# A nanobody against methylated-DNA--[protein]-cysteine S-methyltransferase

The surface that this nanobody covers is made of helices and their adjoining loops, with nonpolar side chains lying among polar and charged ones. It belongs to a methylated-DNA--[protein]-cysteine S-methyltransferase, a DNA repair protein, from the Terrabacteria group.

Target sequence: MPPTDERIRYATTRTTLGQLLVACSDAGICAVSLGNNDAELLAGLKSRFPRAQIEPANSAMEFPVEAIATIVEEPASARPDTLSLDMRGTPFQLSVWSALTEIEPGTTITYGELARRVGRPTAVRAVARACGANPVGVLVPCHRVIGADGSLTGYASGVERKAALLEREGVR

Starting nanobody, 116 residues: QVQLVESGGGLVQPRGSLRLSCAASGFAYNIPAMSWYRQAPGKEREMVSTILFDGGETNYSDSVKGRFTISRDNAKNTVYLHMNSLKPEDTAVYYCNALQFTLGPWGQGTQVTVSS

Here is the predicted structure of the unmutated complex.
């Protein structure tokens, strides 16, 4: 049995859009998910980090779960300079996720516009797949990207949660 | 606190070459990758290239693929953009960024001007 390479701590809290899980490595926030219950969310976390030792956080005071819950409930209250991310992916995925962070609350762009911003204007399907693979939902706002026809597709926590987040940001 | 400083820009002839540097300081930065972006007058800032901190895997925008090469020196926390076969369309302010939501603002960038 190989030894674990890393320790990931997590915490959960309830929001009006369901349970919120936030996970951190030593380097920062590595997962944020909304879902139906803690067991579902933890299973997803374990699937994403199959070699890590995953354990609940001991101190909610130092853990950012409530700060992120506030963003879910009131997106205009975000504090972007206080949270560090540990996102892991291919260089293409990371370029897409970085471009997502530039999309202001209350606005949307299309997958085609996002593809242009990442320098790959013909790679719309690949960009959409990268958005769906976003491990840090809410903070990295893949919910702000929509189809050219206005359709809401490709959100890991479900289309209904994507619609609700956009409504809270004043989109519609 | 991580700080990113771009350098190496300048005026260059078409088909010329230039090397940009992006030096990061701050030991405990949570950066999975470093990227170069550029912004031409009147245009949106666009991605140019990304390199992973671990393993060195790279990605390039279509407009620079084959002409630009991104590289890194992990010992110096520095990323380079080697620009060859420069065109007037490459004229822009070039910025580097560590792909991190909380790193703070972009640097001042470094101007690259390709004369006609």
């Amino acid at each position: 049995m190989p030894p674990t390479d890393e320790r990931i701590r997590y915490a959960t809290t309830r929001t009006t859009l369901g349970q919120l899980l936030v996970a951190c490595s030593d380097a920062g926030i590595c997962a944020v998910s909304l879902g139906n219950n803690d067991a579902e969310l933890l299973a997803g976390l374990k699937s994403r980090f199959p070699r890590a030792q995953i354990e609940p956080a001991n101190s909610a005071m130092e853990f950012p779960v409530e700060a992120i819950a506030t963003i879910v409930e009131e997106p205009a209250s975000a504090r972007p300079d206080t949270l560090s991310l540990d996102m892991r992916g291919t260089p293409f995925q990371l370029s897409v996720w970085s471009a997502l962070t530039e999309i202001e609350p209350g606005t949307t762009i299309t997958y085609g516009e996002l593809a242009r911003r990442v320098g790959r204007p013909t790679a719309v399907r690949a960009v959409a797949r990268a958005c769906g693979a976003n491990p840090v939902g809410v903070l990295v706002p893949c919910h702000r990207v929509i189809g050219a026809d206005g359709s809401l597709t490709g959100y890991a926590s479900g289309v209904e949660r994507k619609a609700a987040l956009l409504e809270r940001e004043g989109v519609r | 606190q991580v700080q990113l400083v771009e350098s190496g820009g300048g005026l260059v002839q078409p088909r010329g070459s230039l090397r940009l540097s992006c030096a990061a300081s701050g030991f405990a930065y949570n950066i999975p990758a470093m990227s170069w972006y550029r912004q031409a007058p009147g245009k949106e800032r666009e991605m140019v290239s990304t390199i992973l901190f671990d393993g060195g895997e790279t990605n390039y925008s279509d407009s620079v693929k084959g002409r630009f090469t991104i590289s890194r020196d992990n010992a110096k926390n520095t990323v380079y953009l080697h620009m060859n076969s420069l065109k007037p369309e490459d004229t822009a302010v070039y910025y580097c960024n560590a792909l991190q939501f909380t790193l703070g603002p972009w640097g001042q960038g470094t101007q690259v001007t390709v004369s006609s």

All structures here are computed, and every verdict on binding is a prediction drawn from them rather than a measurement. Residues are numbered sequentially along each chain, without an antibody numbering scheme. Each round makes one mutation in the best design so far, called the reference, either in the framework or in a complementarity-determining region (CDR).

Round 1. Binder Asn59, in CDR2, is mutated to Arg. The asparagine rests against target Pro91 and Phe92 and hydrogen-bonds to target Arg120. Following the mutation, the complex is predicted to be far less stable, and Asn59 stays. The mutant cannot be placed reliably on the target. A long, positive side chain may be hard to accommodate so near the like charge of Arg120.

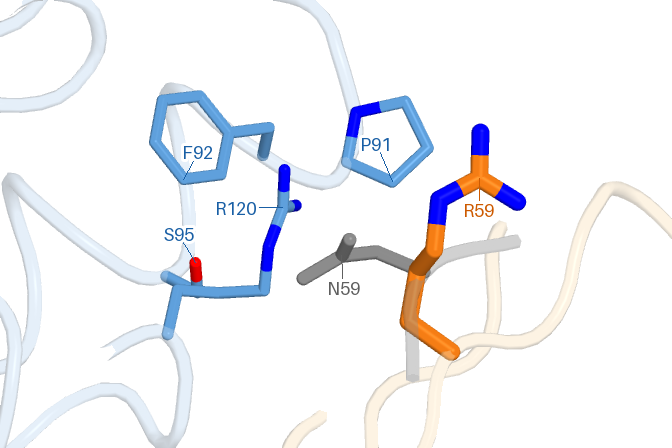
Asn59 to Arg, with the old side chain in gray, the new one in orange, and target Pro91, Phe92, Ser95 and Arg120 in blue. Here and below, any dashes link polar atoms that lie close in one sampled model; the text goes by what most predictions agree on, which may be fewer bonds.

Round 2. In CDR3, binder Phe101, which lies against target Leu85, becomes Met. According to the structural model, this leaves binding essentially unaffected, and the reference stands. Methionine only grazes target Leu83, Ser84 and Leu85, while binder Leu103 comes to rest on Leu85. The neighbor may make up for the packing lost with the ring.

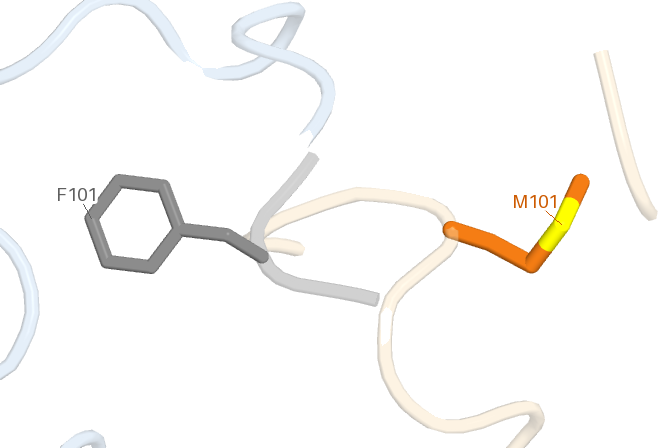
Phe101 to Met, with the old binder superimposed on the new pose and no target residue near enough to be drawn.

Round 3. Leu52 to Pro replaces a CDR2 side chain in contact with target Pro91. Modeling suggests that the binder loses much of its affinity, and the mutation is dropped. No dependable binding arrangement emerges. Proline has less reach than leucine, lacks a backbone NH and restricts the chain, so it may both remove packing and distort CDR2.

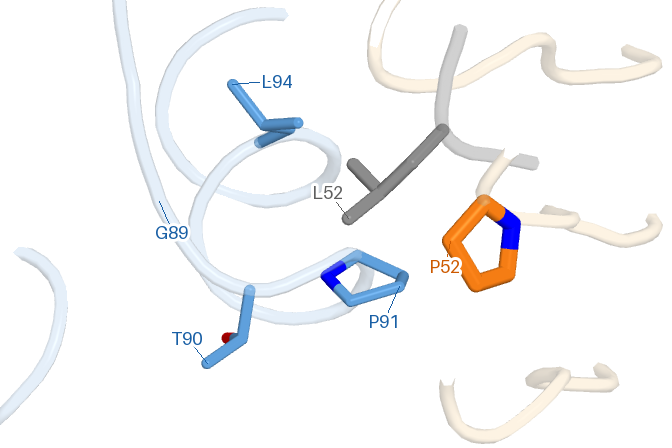
Leu52 to Pro beside target Gly89, Thr90, Pro91 and Leu94.

Round 4. Binder Pro32, a CDR1 residue with no consistent target contact, becomes Trp. The resulting complex is predicted to be about equally stable, so the reference is unchanged. Tryptophan hydrogen-bonds to target Asp86 and leans on target Arg88. These contacts may only repay the cost of accommodating a large ring and displacing water from charged groups.

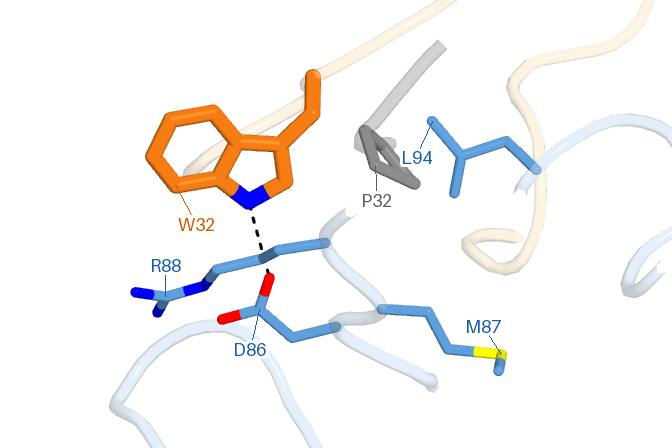
Pro32 to Trp with target Asp86, Met87, Arg88 and Leu94.

Round 5. Leu99 to Glu alters a CDR3 residue seated on target Leu94 and Ser98. In the structural model, the mutation greatly decreases binding, and leucine is retained. The binder's position on the target becomes uncertain. A likely reason is that a carboxylate pressed against this helix would shed water with no positive partner to compensate.

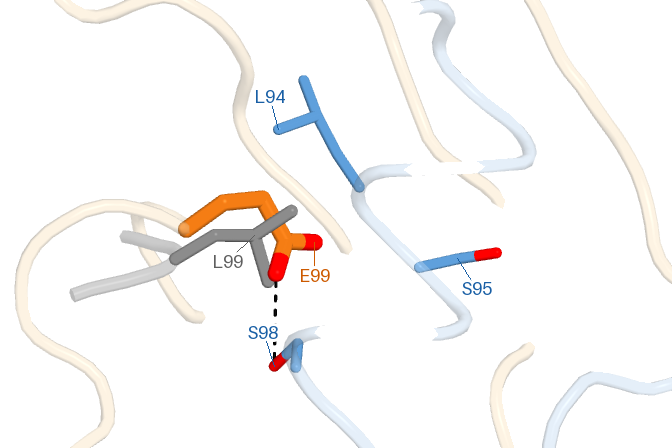
Leu99 to Glu with target Leu94, Ser95 and Ser98.

Round 6. Binder Thr58, in CDR2, only brushes target Pro91 and is mutated to Ile. Modeling suggests a large loss of affinity, and the reference holds. No well-defined complex is obtained, which so faint an original contact does not explain. Isoleucine keeps threonine's branching but lacks its hydroxyl, which may help maintain the binder's local structure.

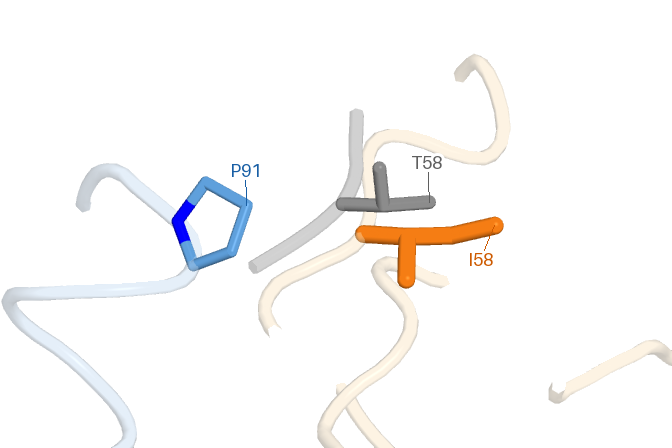
Thr58 to Ile near target Pro91.

Round 7. Pro32 to Ser returns to the CDR1 proline that has no steady partner on the target. Following this mutation, the computed complex is more stable, and the Ser32 design becomes the reference. Serine makes only glancing contact with target Met87, too little to account for the gain. Releasing proline's backbone constraint may let CDR1 settle more favorably, although tryptophan's neutral result suggests that the kind of replacement also matters.

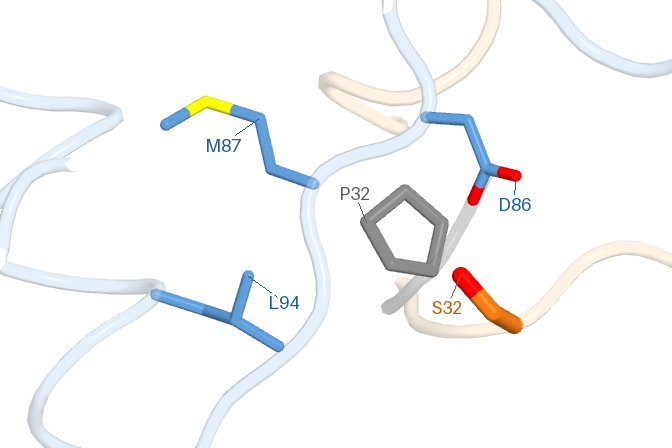
Pro32 to Ser with target Asp86, Met87 and Leu94.

Round 8. In CDR3, binder Thr102, which lightly touches target Leu83 and Ser84, becomes Val. According to the structural model, the mutation increases binding, and Val102 joins Ser32 in the reference. Valine packs against target Leu85. It has nearly the shape of threonine, with a methyl group in place of the hydroxyl, so the gain probably reflects a better match to nonpolar surroundings.

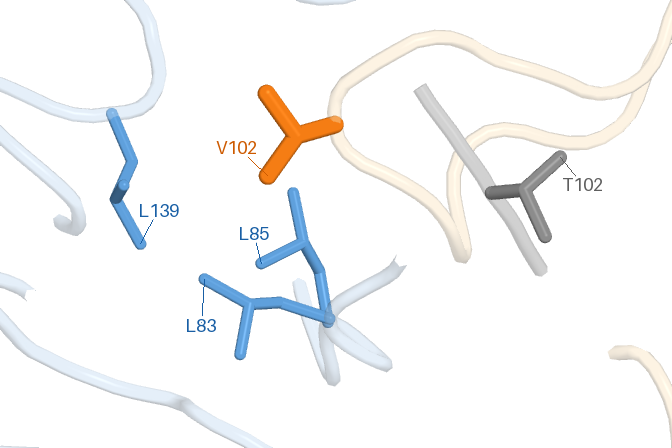
Thr102 to Val, with the old binder superimposed on the new pose, beside target Leu83, Leu85 and Leu139.

Round 9. Thr58 to Leu again replaces the CDR2 threonine at the edge of target Pro91. Modeling suggests that affinity falls sharply, and threonine stays. Leucine touches Pro91 just as faintly, and binder Asn59 gains a hydrogen bond to target Ser95. However, binder Tyr29 loses the hold it has in the reference: a hydrogen bond to the backbone of target Asp26 and packing against target Asp26 and Ala27. The effect therefore seems indirect, perhaps passing through the binder's shape or orientation.

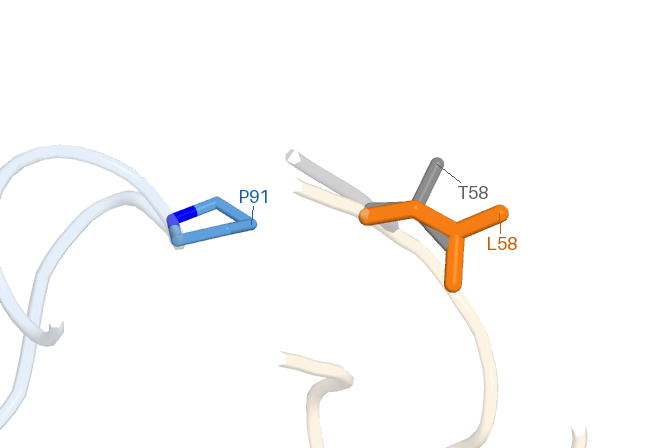
Thr58 to Leu near target Pro91.

Round 10. Binder Leu99, now nestled against target Met87, Leu94, Trp97 and Ser98, is mutated to Arg. The complex is predicted to be much less stable, and the mutation is discarded. The model finds no trustworthy placement for the binder. Taken with the glutamate result, this suggests that the largely hydrophobic patch disfavors charge of either sign.

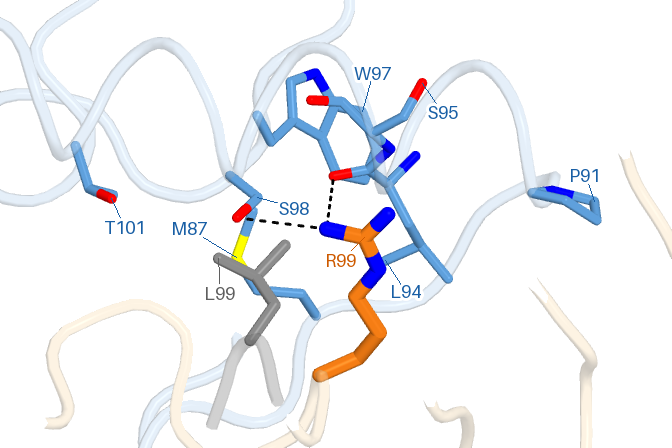
Leu99 to Arg among target residues including Met87, Leu94, Trp97 and Ser98.

Round 11. Leu99 to Trp changes the same CDR3 contact with target Met87, Leu94, Trp97 and Ser98. The structural model indicates a large decrease in binding, and the reference keeps Leu99. Tryptophan still meets Leu94, Trp97 and Ser98 but loses Met87. Hydrophobicity alone appears insufficient, as a broad, rigid ring probably cannot fit where leucine does.

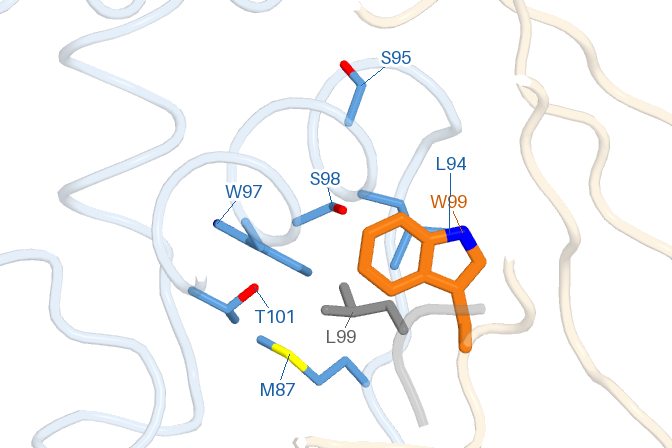
Leu99 to Trp with target Met87, Leu94, Ser95, Trp97, Ser98 and Thr101.

Round 12. Binder Val102, which rests on target Leu85, becomes Phe. Modeling suggests that the binder loses affinity, so valine remains. The ring keeps the Leu85 contact and reaches target Thr101, but binder Tyr29 loses its hydrogen bond to the backbone of target Asp26. The extra bulk may shift the binder, buying a local contact at the expense of the wider fit.

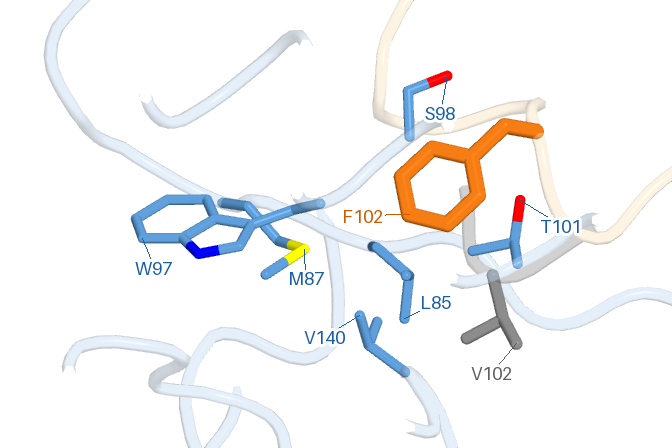
Val102 to Phe, with the old binder superimposed on the new pose, among target residues including Leu85, Trp97, Thr101 and Val140.

Round 13. Leu52 to Met exchanges the branched CDR2 side chain on target Pro91 for an unbranched one. Following the mutation, the modeled complex is less stable, and Leu52 is kept. Methionine contacts both Pro91 and target Leu94, while binder Leu99 loses Leu94 and binder Tyr29 loses its hydrogen bond and packing with target Asp26. The longer chain may compete for surface that the binder already covers.

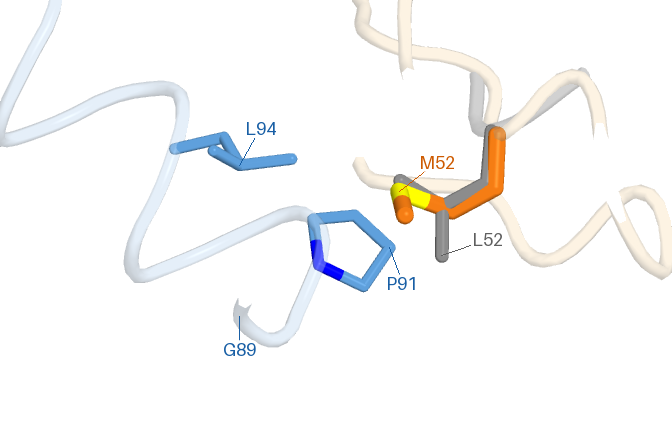
Leu52 to Met with target Gly89, Pro91 and Leu94.

Round 14. Binder Leu103, in CDR3, has only marginal contact with target Asp81 and is mutated to Lys. According to the structural model, binding increases, and Lys103 is carried forward with Ser32 and Val102. Lysine lies against Asp81, and their backbones form a hydrogen bond. Binder Val102 also reaches target Pro80, although binder Arg45 loses its salt bridge to target Glu102 and binder Leu99 parts from target Leu94. A positive side chain plausibly suits the neighborhood of an aspartate, but no salt bridge to Asp81 appears, so the benefit may come from closer seating of CDR3 along the target loop.

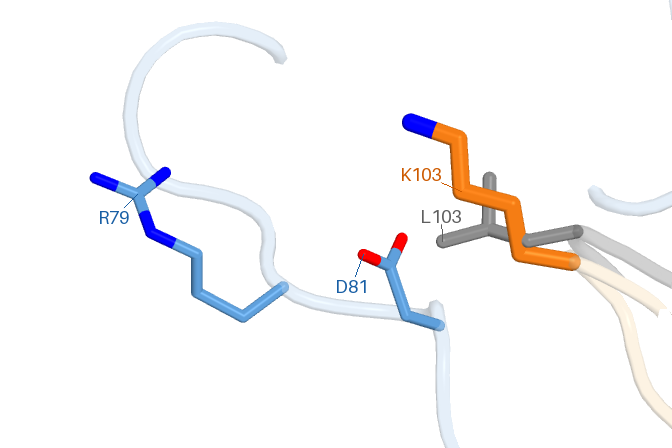
Leu103 to Lys with target Arg79 and Asp81.

Round 15. Asn59 to Leu replaces the CDR2 amide lying against target Pro91 and Phe92. Modeling suggests that the binder retains about the same affinity, and the reference stands. Leucine preserves both contacts. Elsewhere, hydrogen bonds appear from binder Asn97 to target Ser98, from binder Lys103 to the backbone of target Thr101, and between the backbones of binder Val102 and target Asp81, with no evident net benefit. Packing at this position apparently does not require an amide.

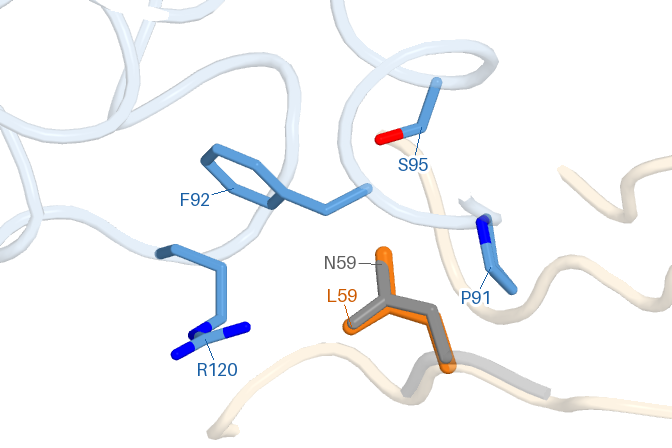
Asn59 to Leu with target Pro91, Phe92, Ser95 and Arg120.

Round 16. Binder Thr50, another CDR2 residue set against target Pro91, becomes Asp. Following the mutation, the complex is predicted to be far less stable, and threonine is retained. The mutant has no reliable bound geometry. Aspartate removes threonine's methyl group and probably forces a poorly solvated charge against the nonpolar proline ring.

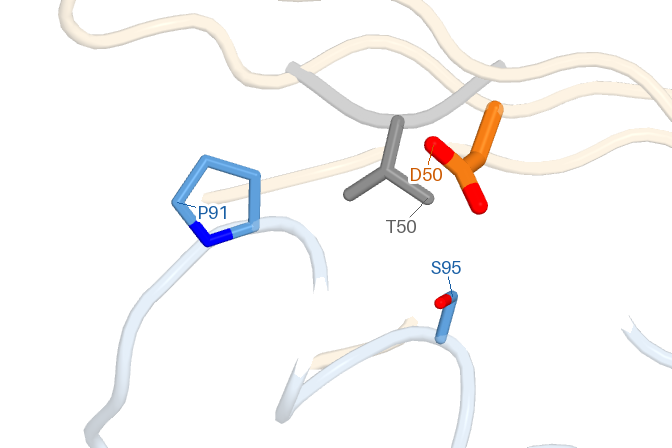
Thr50 to Asp with target Pro91 and Ser95.

Round 17. Phe101 to Tyr adds a hydroxyl to the CDR3 ring, which now lies on target Thr82 and Ser84. In the structural model, binding is about unchanged, and the mutation is not adopted. Tyrosine keeps the same partners. A backbone hydrogen bond forms between binder Val102 and target Asp81, and binder Lys103 bonds to the backbone of target Thr101. Since methionine is also tolerated in round 2, this position seems to make only loose demands on shape.

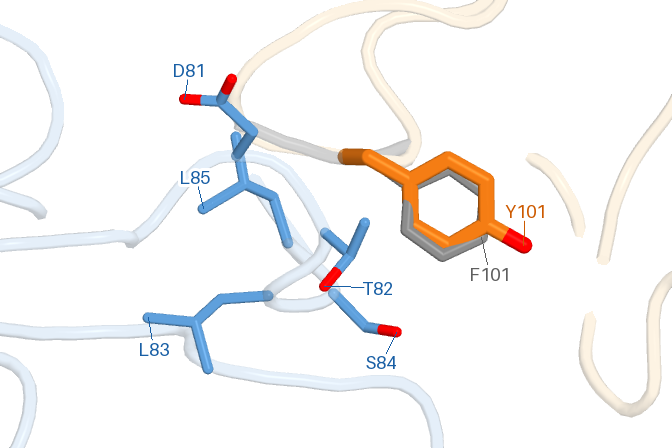
Phe101 to Tyr alongside the target segment from Asp81 to Leu85.

Round 18. Binder Asn59, still against target Pro91 and Phe92, is mutated to Asp. Modeling suggests that affinity is roughly retained, and the reference keeps asparagine. Aspartate preserves the packing and forms a salt bridge with target Arg120, while binder Thr50 gains a hydrogen bond to target Ser95. The attraction between the charges may be offset by the cost of partly removing them from water.

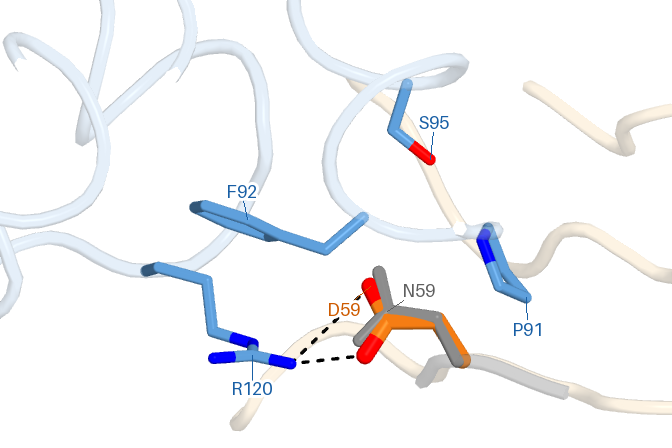
Asn59 to Asp with target Pro91, Phe92, Ser95 and Arg120.

The best design overall is the reference established in round 14, which carries Pro32 to Ser, Thr102 to Val and Leu103 to Lys. It is predicted to bind far better than the starting nanobody, and its interface is modeled with confidence.

Final sequence: QVQLVESGGGLVQPRGSLRLSCAASGFAYNISAMSWYRQAPGKEREMVSTILFDGGETNYSDSVKGRFTISRDNAKNTVYLHMNSLKPEDTAVYYCNALQFVKGPWGQGTQVTVSS

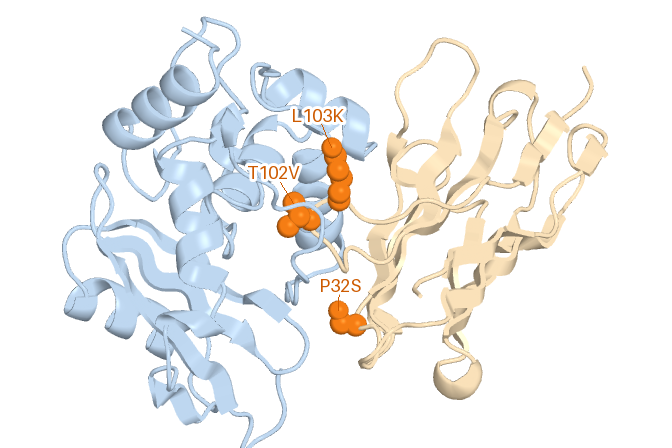
The whole final complex, with the target in pale blue, the binder in pale orange and the side chains that differ from the start as orange spheres.

The predictions favor a binder whose CDR3 runs closely along the target loop from Pro80 to Leu85. In the final model, binder Gln100, Val102 and Lys103 pair through backbone hydrogen bonds with target Leu85, Leu83 and Asp81, respectively. Binder position 102 does best with a compact nonpolar side chain, valine fitting among target Pro80, Leu83, Leu85 and Leu139. Lysine is preferred to leucine at 103, while 101 accepts an aromatic ring or methionine. At 99, leucine is favored over every replacement tried and ends against target Leu85, Met87, Trp97 and Ser98.

Around target Pro91, the models favor keeping binder Thr50 and Leu52, along with Thr58 despite its slight contact. Binder position 59 accepts medium-sized side chains, whether polar, nonpolar or acidic. In CDR1, a small serine is preferred at 32, and loss of the hydrogen bond from Tyr29 to target Asp26 accompanies several predicted declines. The framework adds contacts that no round tests directly, including binder Tyr37 with target Ser98, Met47 with target Val118, Trp106 with target Glu102, and salt bridges from Glu44 and Asp62 to target Arg117 and Arg120, respectively.

On the binder, the predictions argue against charge or a bulky ring at 99, aspartate at 50, arginine at 59, proline or methionine at 52, larger aliphatic residues at 58, and phenylalanine at 102. They favor side chains that fit the target's nonpolar patches while leaving the rest of the binder well seated.